# Tuning an antibody Fv against protein aveugle

The target is protein aveugle from Thoracicalcarea, and the sequence used here may be just one domain of it. The site is a mostly helical surface with a little loop at its edges.

Target sequence: MTRASAPPRLVYRWSVTDVQKWLRRHLSDYHSLYSEHFLQHDIAGAALVRLSRPQLQNMGIADPKHREDIYREIAKLRLKSDLLEIRNVYTNVKGDAVLV

Starting Fv: VH: QVQLQQSDAELVKPGASVKISCKASGYNFTSIRMHWAKQKPEQGLEWIGYIAPKSGDTKYNEKFKGKATLTADKSSSTAYMQLNSLTSEDSAVYFCKRGTFGHWGQGTTLTVSS VL: DIQMTQSPASLSVSVGETVTITCRASENINDDLAWYQQKQGKSPQLLVYAADFLADGVPSRFSGSGSGTQYSLKINSLQSEDFGSYYCQHFYDDPYTFGGGTRLEIK

Structure prediction before any mutation:
Amino acid sequence: MTRASAPPRLVYRWSVTDVQKWLRRHLSDYHSLYSEHFLQHDIAGAALVRLSRPQLQNMGIADPKHREDIYREIAKLRLKSDLLEIRNVYTNVKGDAVLV
Amino acid sequence: QVQLQQSDAELVKPGASVKISCKASGYNFTSIRMHWAKQKPEQGLEWIGYIAPKSGDTKYNEKFKGKATLTADKSSSTAYMQLNSLTSEDSAVYFCKRGTFGHWGQGTTLTVSS
Amino acid sequence: DIQMTQSPASLSVSVGETVTITCRASENINDDLAWYQQKQGKSPQLLVYAADFLADGVPSRFSGSGSGTQYSLKINSLQSEDFGSYYCQHFYDDPYTFGGGTRLEIK
Repeated sequence: MTRASAPPRLVYRWSVTDVQKWLRRHLSDYHSLYSEHFLQHDIAGAALVRLSRPQLQNMGIADPKHREDIYREIAKLRLKSDLLEIRNVYTNVKGDAVLV
Repeated sequence: QVQLQQSDAELVKPGASVKISCKASGYNFTSIRMHWAKQKPEQGLEWIGYIAPKSGDTKYNEKFKGKATLTADKSSSTAYMQLNSLTSEDSAVYFCKRGTFGHWGQGTTLTVSS
Repeated sequence: DIQMTQSPASLSVSVGETVTITCRASENINDDLAWYQQKQGKSPQLLVYAADFLADGVPSRFSGSGSGTQYSLKINSLQSEDFGSYYCQHFYDDPYTFGGGTRLEIK
């Protein structure tokens, strides 16, 4: 039986490794500066999407410009994740006729 | 710095229980899972499990279910591993480790006399 | 359980040589792998995380590589302080198993 391709992975299911790969790919200007900060706080996807500006500062990201840049990328990721979740619920309602 | 200070070496008799401690400092103890590992010279390293100190939720390697019990005391920032019904096979060095890729404790040597 | 097959089990080399240690996972672990160095009587120390990220403070002569089921740790221009034991560990799915280790000795 041939397996179909997997659906896009939701960020809240990301491992610490997935977060590190995302940092390198999407925040490349800061990856050498801050990937260790995320590592040392064991940030996986569920934690990533809930990070606040004060939490970024507490993690040791002292430059407010850098915190804003990072927060903005996290916010984009959170929005994308929320849209995928809404789409999945809508699809399930159409297919299963269960929830609205 | 982050520091994980483990309790002193233990010499115990077969059939007894022991409780190894891991005191954390330099970070928010409740925000990160604490992992435990066993090392025997001839058998290498084995993952025992973790505890999430905030909720108390645990995950165990099936091999260690019934042998190890993981707990955490938030007020003292200390994680514990209790080992029950000790045999010579439990003689090893035991490590705590902060999170997935984090710091290791210094290790606690357990010797079960037989 | 995901099995980690590490090789070689031991290696005798001279200072200045380049060495490569490998770990093969029994299934895809999606780069969710760490490499550790352990000196005799000490705790393991992180060298590489997420397959190819170098941990803070680790000399650049160390590097990790690989993907899927095949991963390697490379040590360029070996130094005397690099002798000891090396382990890989995956974190893809529990139990988070270790490789069998590699003992690196001075020739």

Numbering runs sequentially along each chain, with no antibody scheme, and binder residues are marked VH or VL. All the structures and binding effects described here come from a structure prediction model, with nothing measured at the bench.

On the target, one helical stretch presents V16, T17, Q20 and the basic pair K21 and R24. A second stretch supplies H31, S35, E36, L39, Q40 and H41, while S15 and D42 lie in loops. In the starting model, VH sits against target V16 and the run from L39 to D42, and VL covers T17 to R24 and reaches across to E36 and L39. Each variant is compared with the reference, the best design so far, which at first is the starting Fv.

## 1. VL D31T

VL D31T, in CDR-L1, is predicted to bind far worse than the reference. The aspartate lies against target K21 and forms a salt bridge with it. Threonine is neutral and branches close to the backbone, so it probably cannot hold the lysine in the same way. The model finds no reliable placement for this variant, which leaves that explanation an inference.

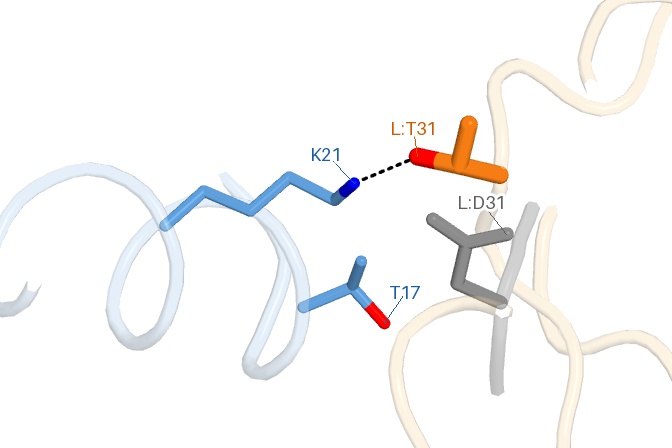
VL D31T beside target T17 and K21, with the old side chain in gray, the new one in orange and target residues in blue. The close-ups each come from a single predicted structure, whose polar contacts are dashed; the discussion ignores those that don't recur across predictions.

## 2. VL F53V

The CDR-L2 change VL F53V also scores far below the reference. Phenylalanine lies across target Q20, K21 and R24, whose long side chains offer a nonpolar surface beneath their polar tips. The valine complex is too uncertain to read, but a short, branched side chain likely fails to span that surface.

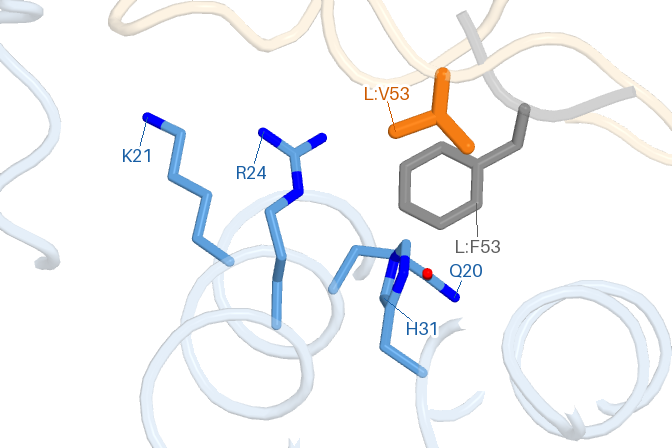
VL F53V with target Q20, K21, R24 and H31.

## 3. VH T100V

With VH T100V, in CDR-H3, predicted binding is much worse. The threonine hydrogen-bonds to target D42 through both its backbone and its side chain. Valine has nearly the same shape but puts a methyl in place of the hydroxyl. No dependable pose emerges, yet so close a substitution points to the hydroxyl as the important feature.

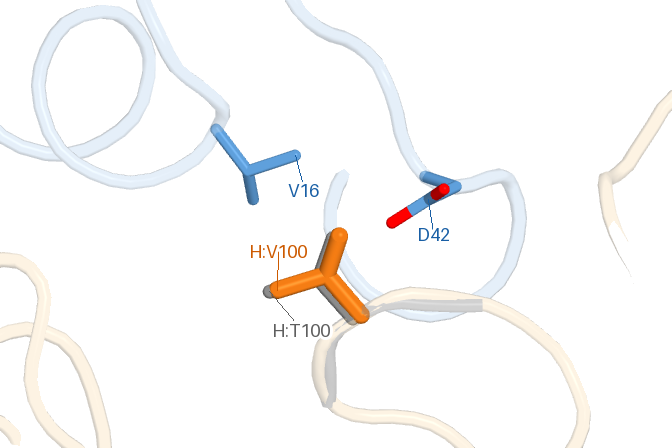
VH T100V with target V16 and D42.

## 4. VH F101R

Next door, VH F101R scores far below the reference. The phenylalanine rests on target V16 and L39, a small hydrophobic patch. Arginine would bring a charge to a surface that offers it no partner, a plausible reason why the model can no longer dock the Fv with confidence. The starting design remains the reference.

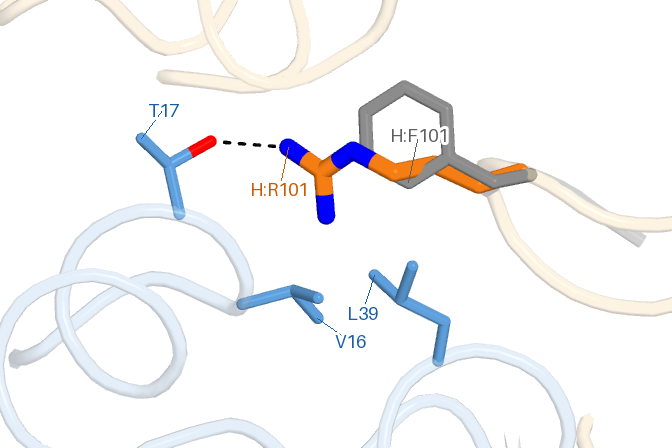
VH F101R with target V16, T17 and L39.

## 5. VL A55M

VL A55M, in CDR-L2, scores about level with the reference and is not kept. Alanine has no consistent contact with the target, whereas methionine reaches target E36. The pose shifts, and the backbone of VL D56 gains a hydrogen bond to that same glutamate. These additions bring no clear benefit, perhaps because a nonpolar side chain does nothing to complement the charge.

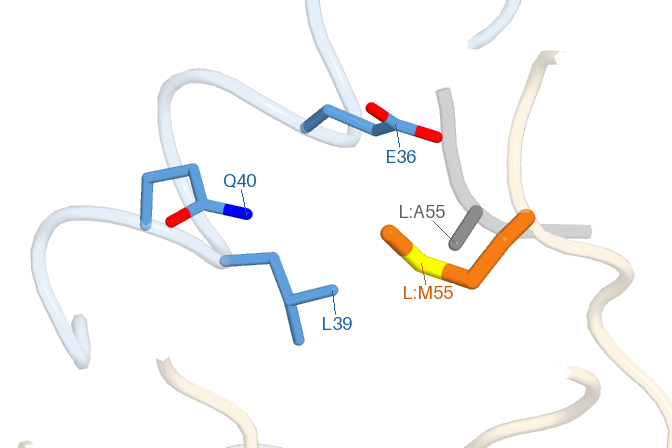
VL A55M with target E36, L39 and Q40.

## 6. VL A55K

At the same position, VL A55K is predicted to bind better and becomes the reference. Like methionine, lysine lies against target E36, but it also forms a salt bridge there. The comparison suggests that charge is what makes the extra reach useful. The gain comes despite the loss of a hydrogen bond from VH R98 to target Q40.

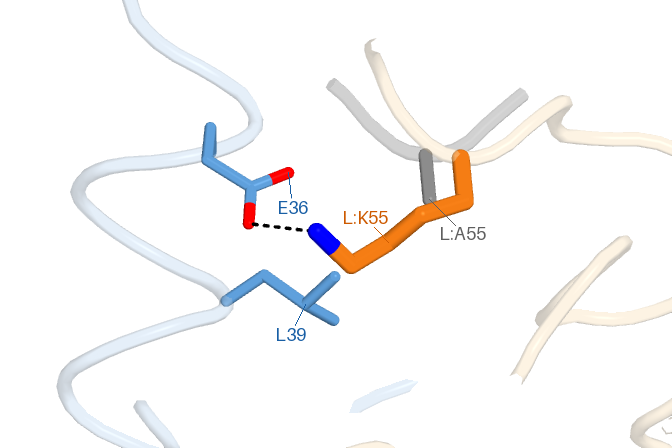
VL A55K with target E36 and L39.

## 7. VL F53M

VL F53M scores above the new reference and is carried forward. The phenylalanine by now touches target H31 as well as Q20, K21 and R24. Methionine keeps the last three, and the framework residue VL Y49 gains a hydrogen bond to target S35. Taken with the valine result, this suggests that the position needs reach more than a ring, and that a flexible chain may let its neighbors settle.

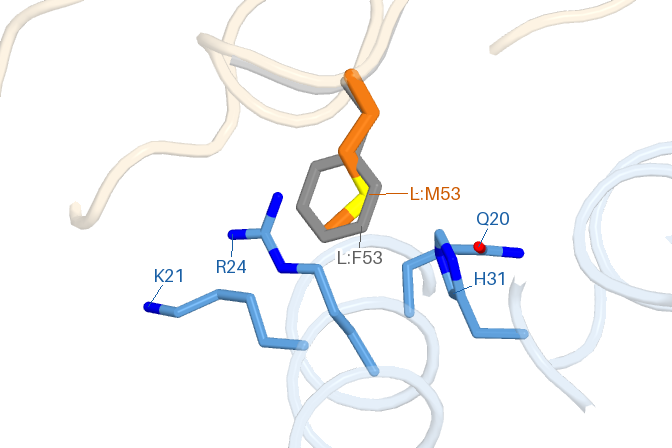
VL F53M with target Q20, K21, R24 and H31.

## 8. VL D52Q

Predicted binding is worse with VL D52Q, in CDR-L2, so the aspartate stays. Its salt bridge to target R24 gives way to a glancing contact from the glutamine, and a hydrogen bond between VL N30 and target D18 also disappears. A neutral amide seems a poor substitute for an acid opposite this arginine.

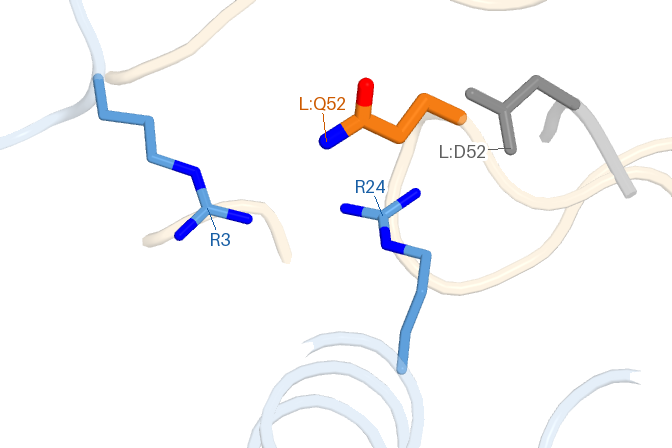
VL D52Q with target R3 and R24.

## 9. VH T100E and VL N30Y/D31G/K55A

Combining VH T100E with VL N30Y/D31G/K55A gives a variant that scores far below the reference. All four original residues make polar contacts: VH T100 and VL N30 hydrogen-bond to target D42 and D18, while VL D31 and VL K55 form salt bridges with target K21 and E36. Both bridges are no longer possible, and the new glutamate would face another acid. With no trustworthy pose and four simultaneous changes, the loss cannot be assigned to any one of them.

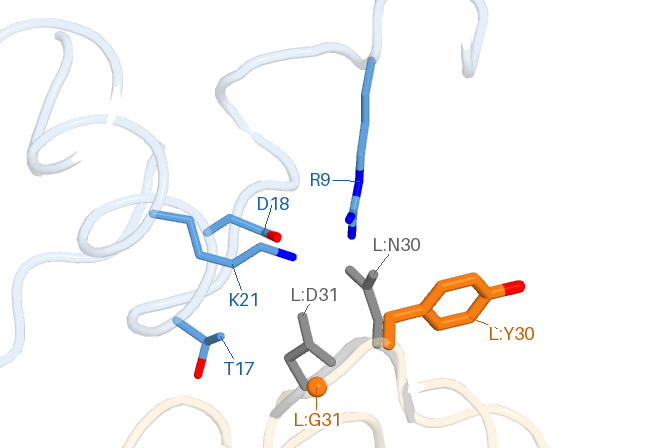
VL N30Y/D31G, with the variant laid onto the reference pose, near target R9, T17, D18 and K21.

## 10. VL K55R

VL K55R leaves predicted binding essentially unchanged, and lysine is retained. Arginine preserves the salt bridge to target E36, although VL D56 loses its contacts with that residue and VL N30 loses its hydrogen bond to target D18. Either base appears to serve, which fits the idea that positive charge is what counts here.

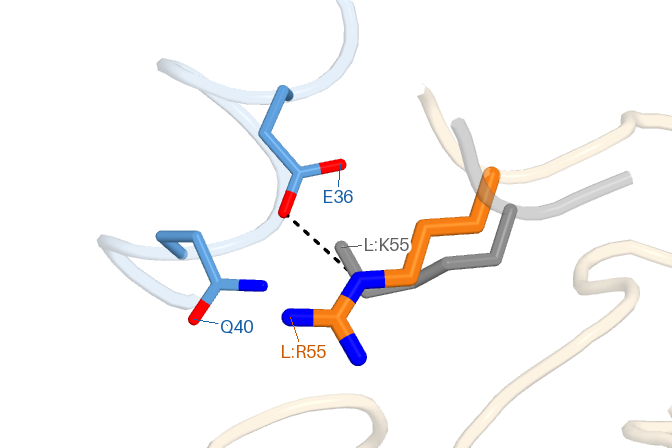
VL K55R with target E36 and Q40.

## 11. VH F101S

VH F101S is predicted to bind far worse than the reference. The ring's contacts with target V16 and L39 are gone, the pose moves, and serine ends up against target Q40. Since a small polar residue and a long charged one both fare badly here, the common cause is probably the loss of a broad nonpolar face over the patch.

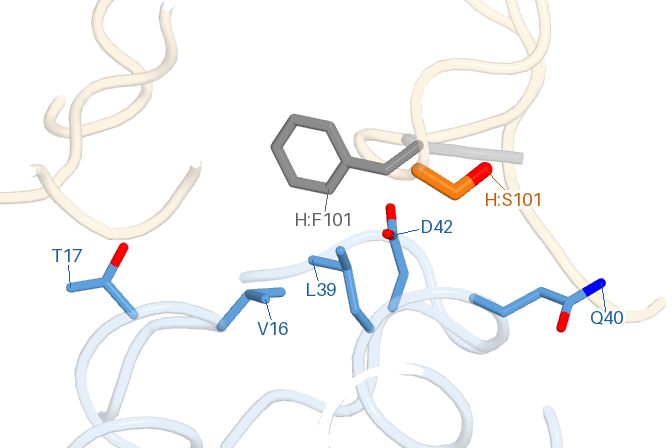
VH F101S with target V16, T17, L39, Q40 and D42.

## 12. VL D56N

Back in CDR-L2, VL D56N scores above the reference and replaces it. The aspartate touches target E36 and hydrogen-bonds to it through the backbone, which holds two negative charges close together. Asparagine keeps both contacts without the charge, so relief of repulsion is the likely explanation.

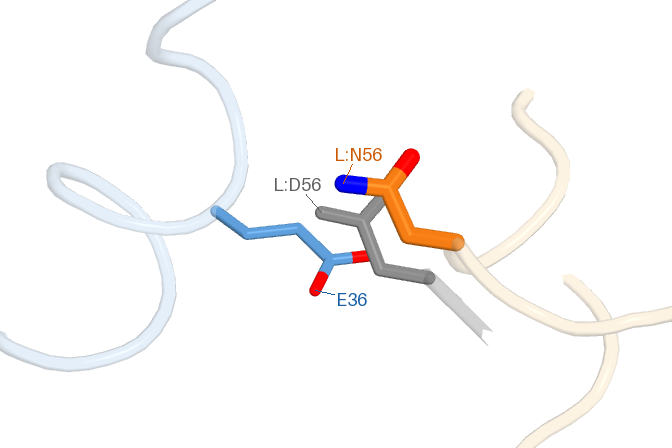
VL D56N with target E36.

## 13. VL D31N

The same substitution in CDR-L1, VL D31N, is predicted to bind worse and is dropped. Asparagine lies against target K21 and hydrogen-bonds to it, but the salt bridge is lost. The pose shifts, and the backbone of VL N30 picks up a hydrogen bond to the lysine as well. These neutral contacts apparently cannot replace the charge pair, in line with the larger loss for threonine.

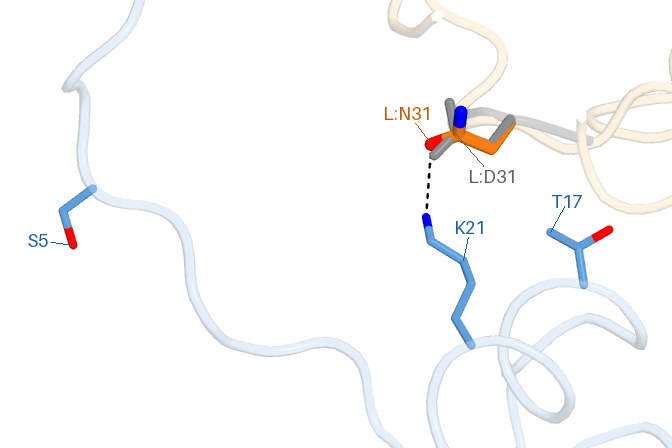
VL D31N with target S5, T17 and K21.

## 14. VL D32N

One residue along, VL D32N scores about the same as the reference, which stays in place. The aspartate sits against target T17 and hydrogen-bonds to it. Asparagine does both and adds a hydrogen bond to target S15. With neutral partners the charge seems dispensable, though the added bond yields no evident gain.

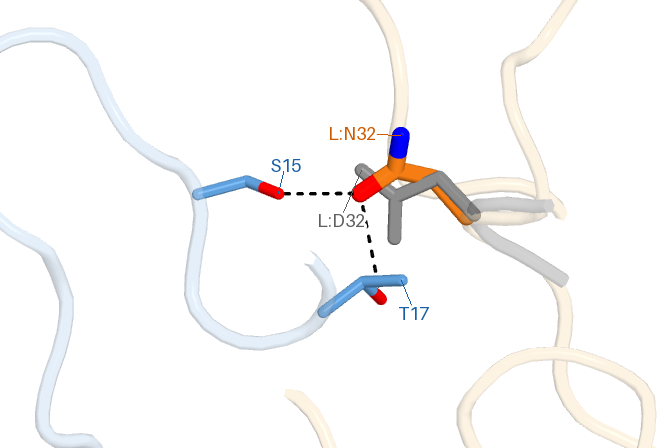
VL D32N with target S15 and T17.

## 15. VH F101Y and VL D32N/F91L/D94S

VH F101Y together with VL D32N/F91L/D94S is predicted to bind better, and all four changes are kept. Tyrosine maintains the ring's contacts with target V16 and L39 and adds a hydrogen bond to target T17. VL N32 again bonds to target S15 and T17. In CDR-L3, VL positions 91 and 94 have no persistent contact with the target before or after.

The tyrosine is an attractive explanation, given that VL D32N alone makes little difference. However, no variant isolates it, and indirect effects from CDR-L3 or cooperation around target T17 remain possible.

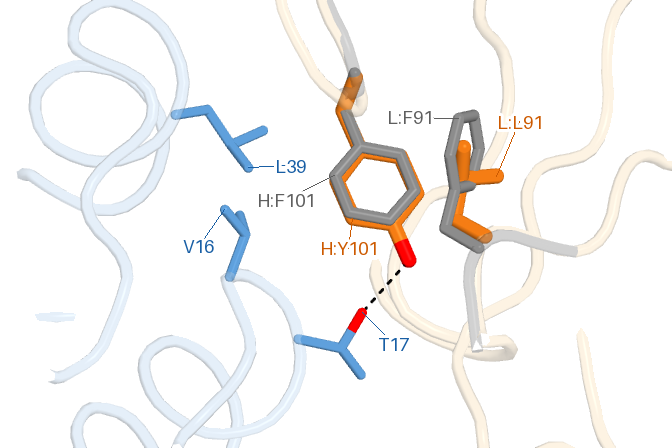
VH F101Y and VL F91L with target V16, T17 and L39.

## The final design

Variant 15 is the best design overall, carrying VH F101Y and VL D32N/F53M/A55K/D56N/F91L/D94S. It is predicted to bind far better than the starting Fv, and its interface is modelled with confidence.

Final Fv: VH: QVQLQQSDAELVKPGASVKISCKASGYNFTSIRMHWAKQKPEQGLEWIGYIAPKSGDTKYNEKFKGKATLTADKSSSTAYMQLNSLTSEDSAVYFCKRGTYGHWGQGTTLTVSS VL: DIQMTQSPASLSVSVGETVTITCRASENINDNLAWYQQKQGKSPQLLVYAADMLKNGVPSRFSGSGSGTQYSLKINSLQSEDFGSYYCQHLYDSPYTFGGGTRLEIK

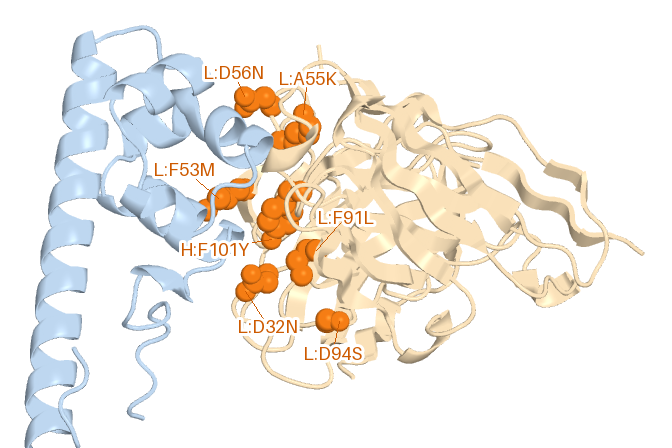
The whole final complex, with the target in pale blue, the binder in pale orange and side chains that differ from the start as orange spheres.

## What this target wants from a binder

In CDR-H3, the predictions favor an aromatic ring at VH 101 over target V16 and L39, with tyrosine also able to reach T17, and a threonine at VH 100 offering its hydroxyl to target D42. VL 53 does best with a long nonpolar side chain across target Q20, K21 and R24, methionine ranking ahead of phenylalanine. VH I32, VH R98, VL Y49 and VL A50 also line the interface, but their preferences are untested.

Around these contacts, the model favors matching charge locally. That means acids at VL 31 and VL 52 opposite target K21 and R24, and a base at VL 55 with a neutral amide at VL 56 beside target E36. VL 32 accepts either aspartate or asparagine.

The predictions argue against neutralizing the salt-bridging acids, shortening VL 53 to valine, removing the hydroxyl at VH 100 or giving up the ring at VH 101. Look at an acid's partner before replacing it: here, changing aspartate to asparagine improves predicted binding beside a glutamate, weakens it beside a lysine and makes little difference beside a threonine.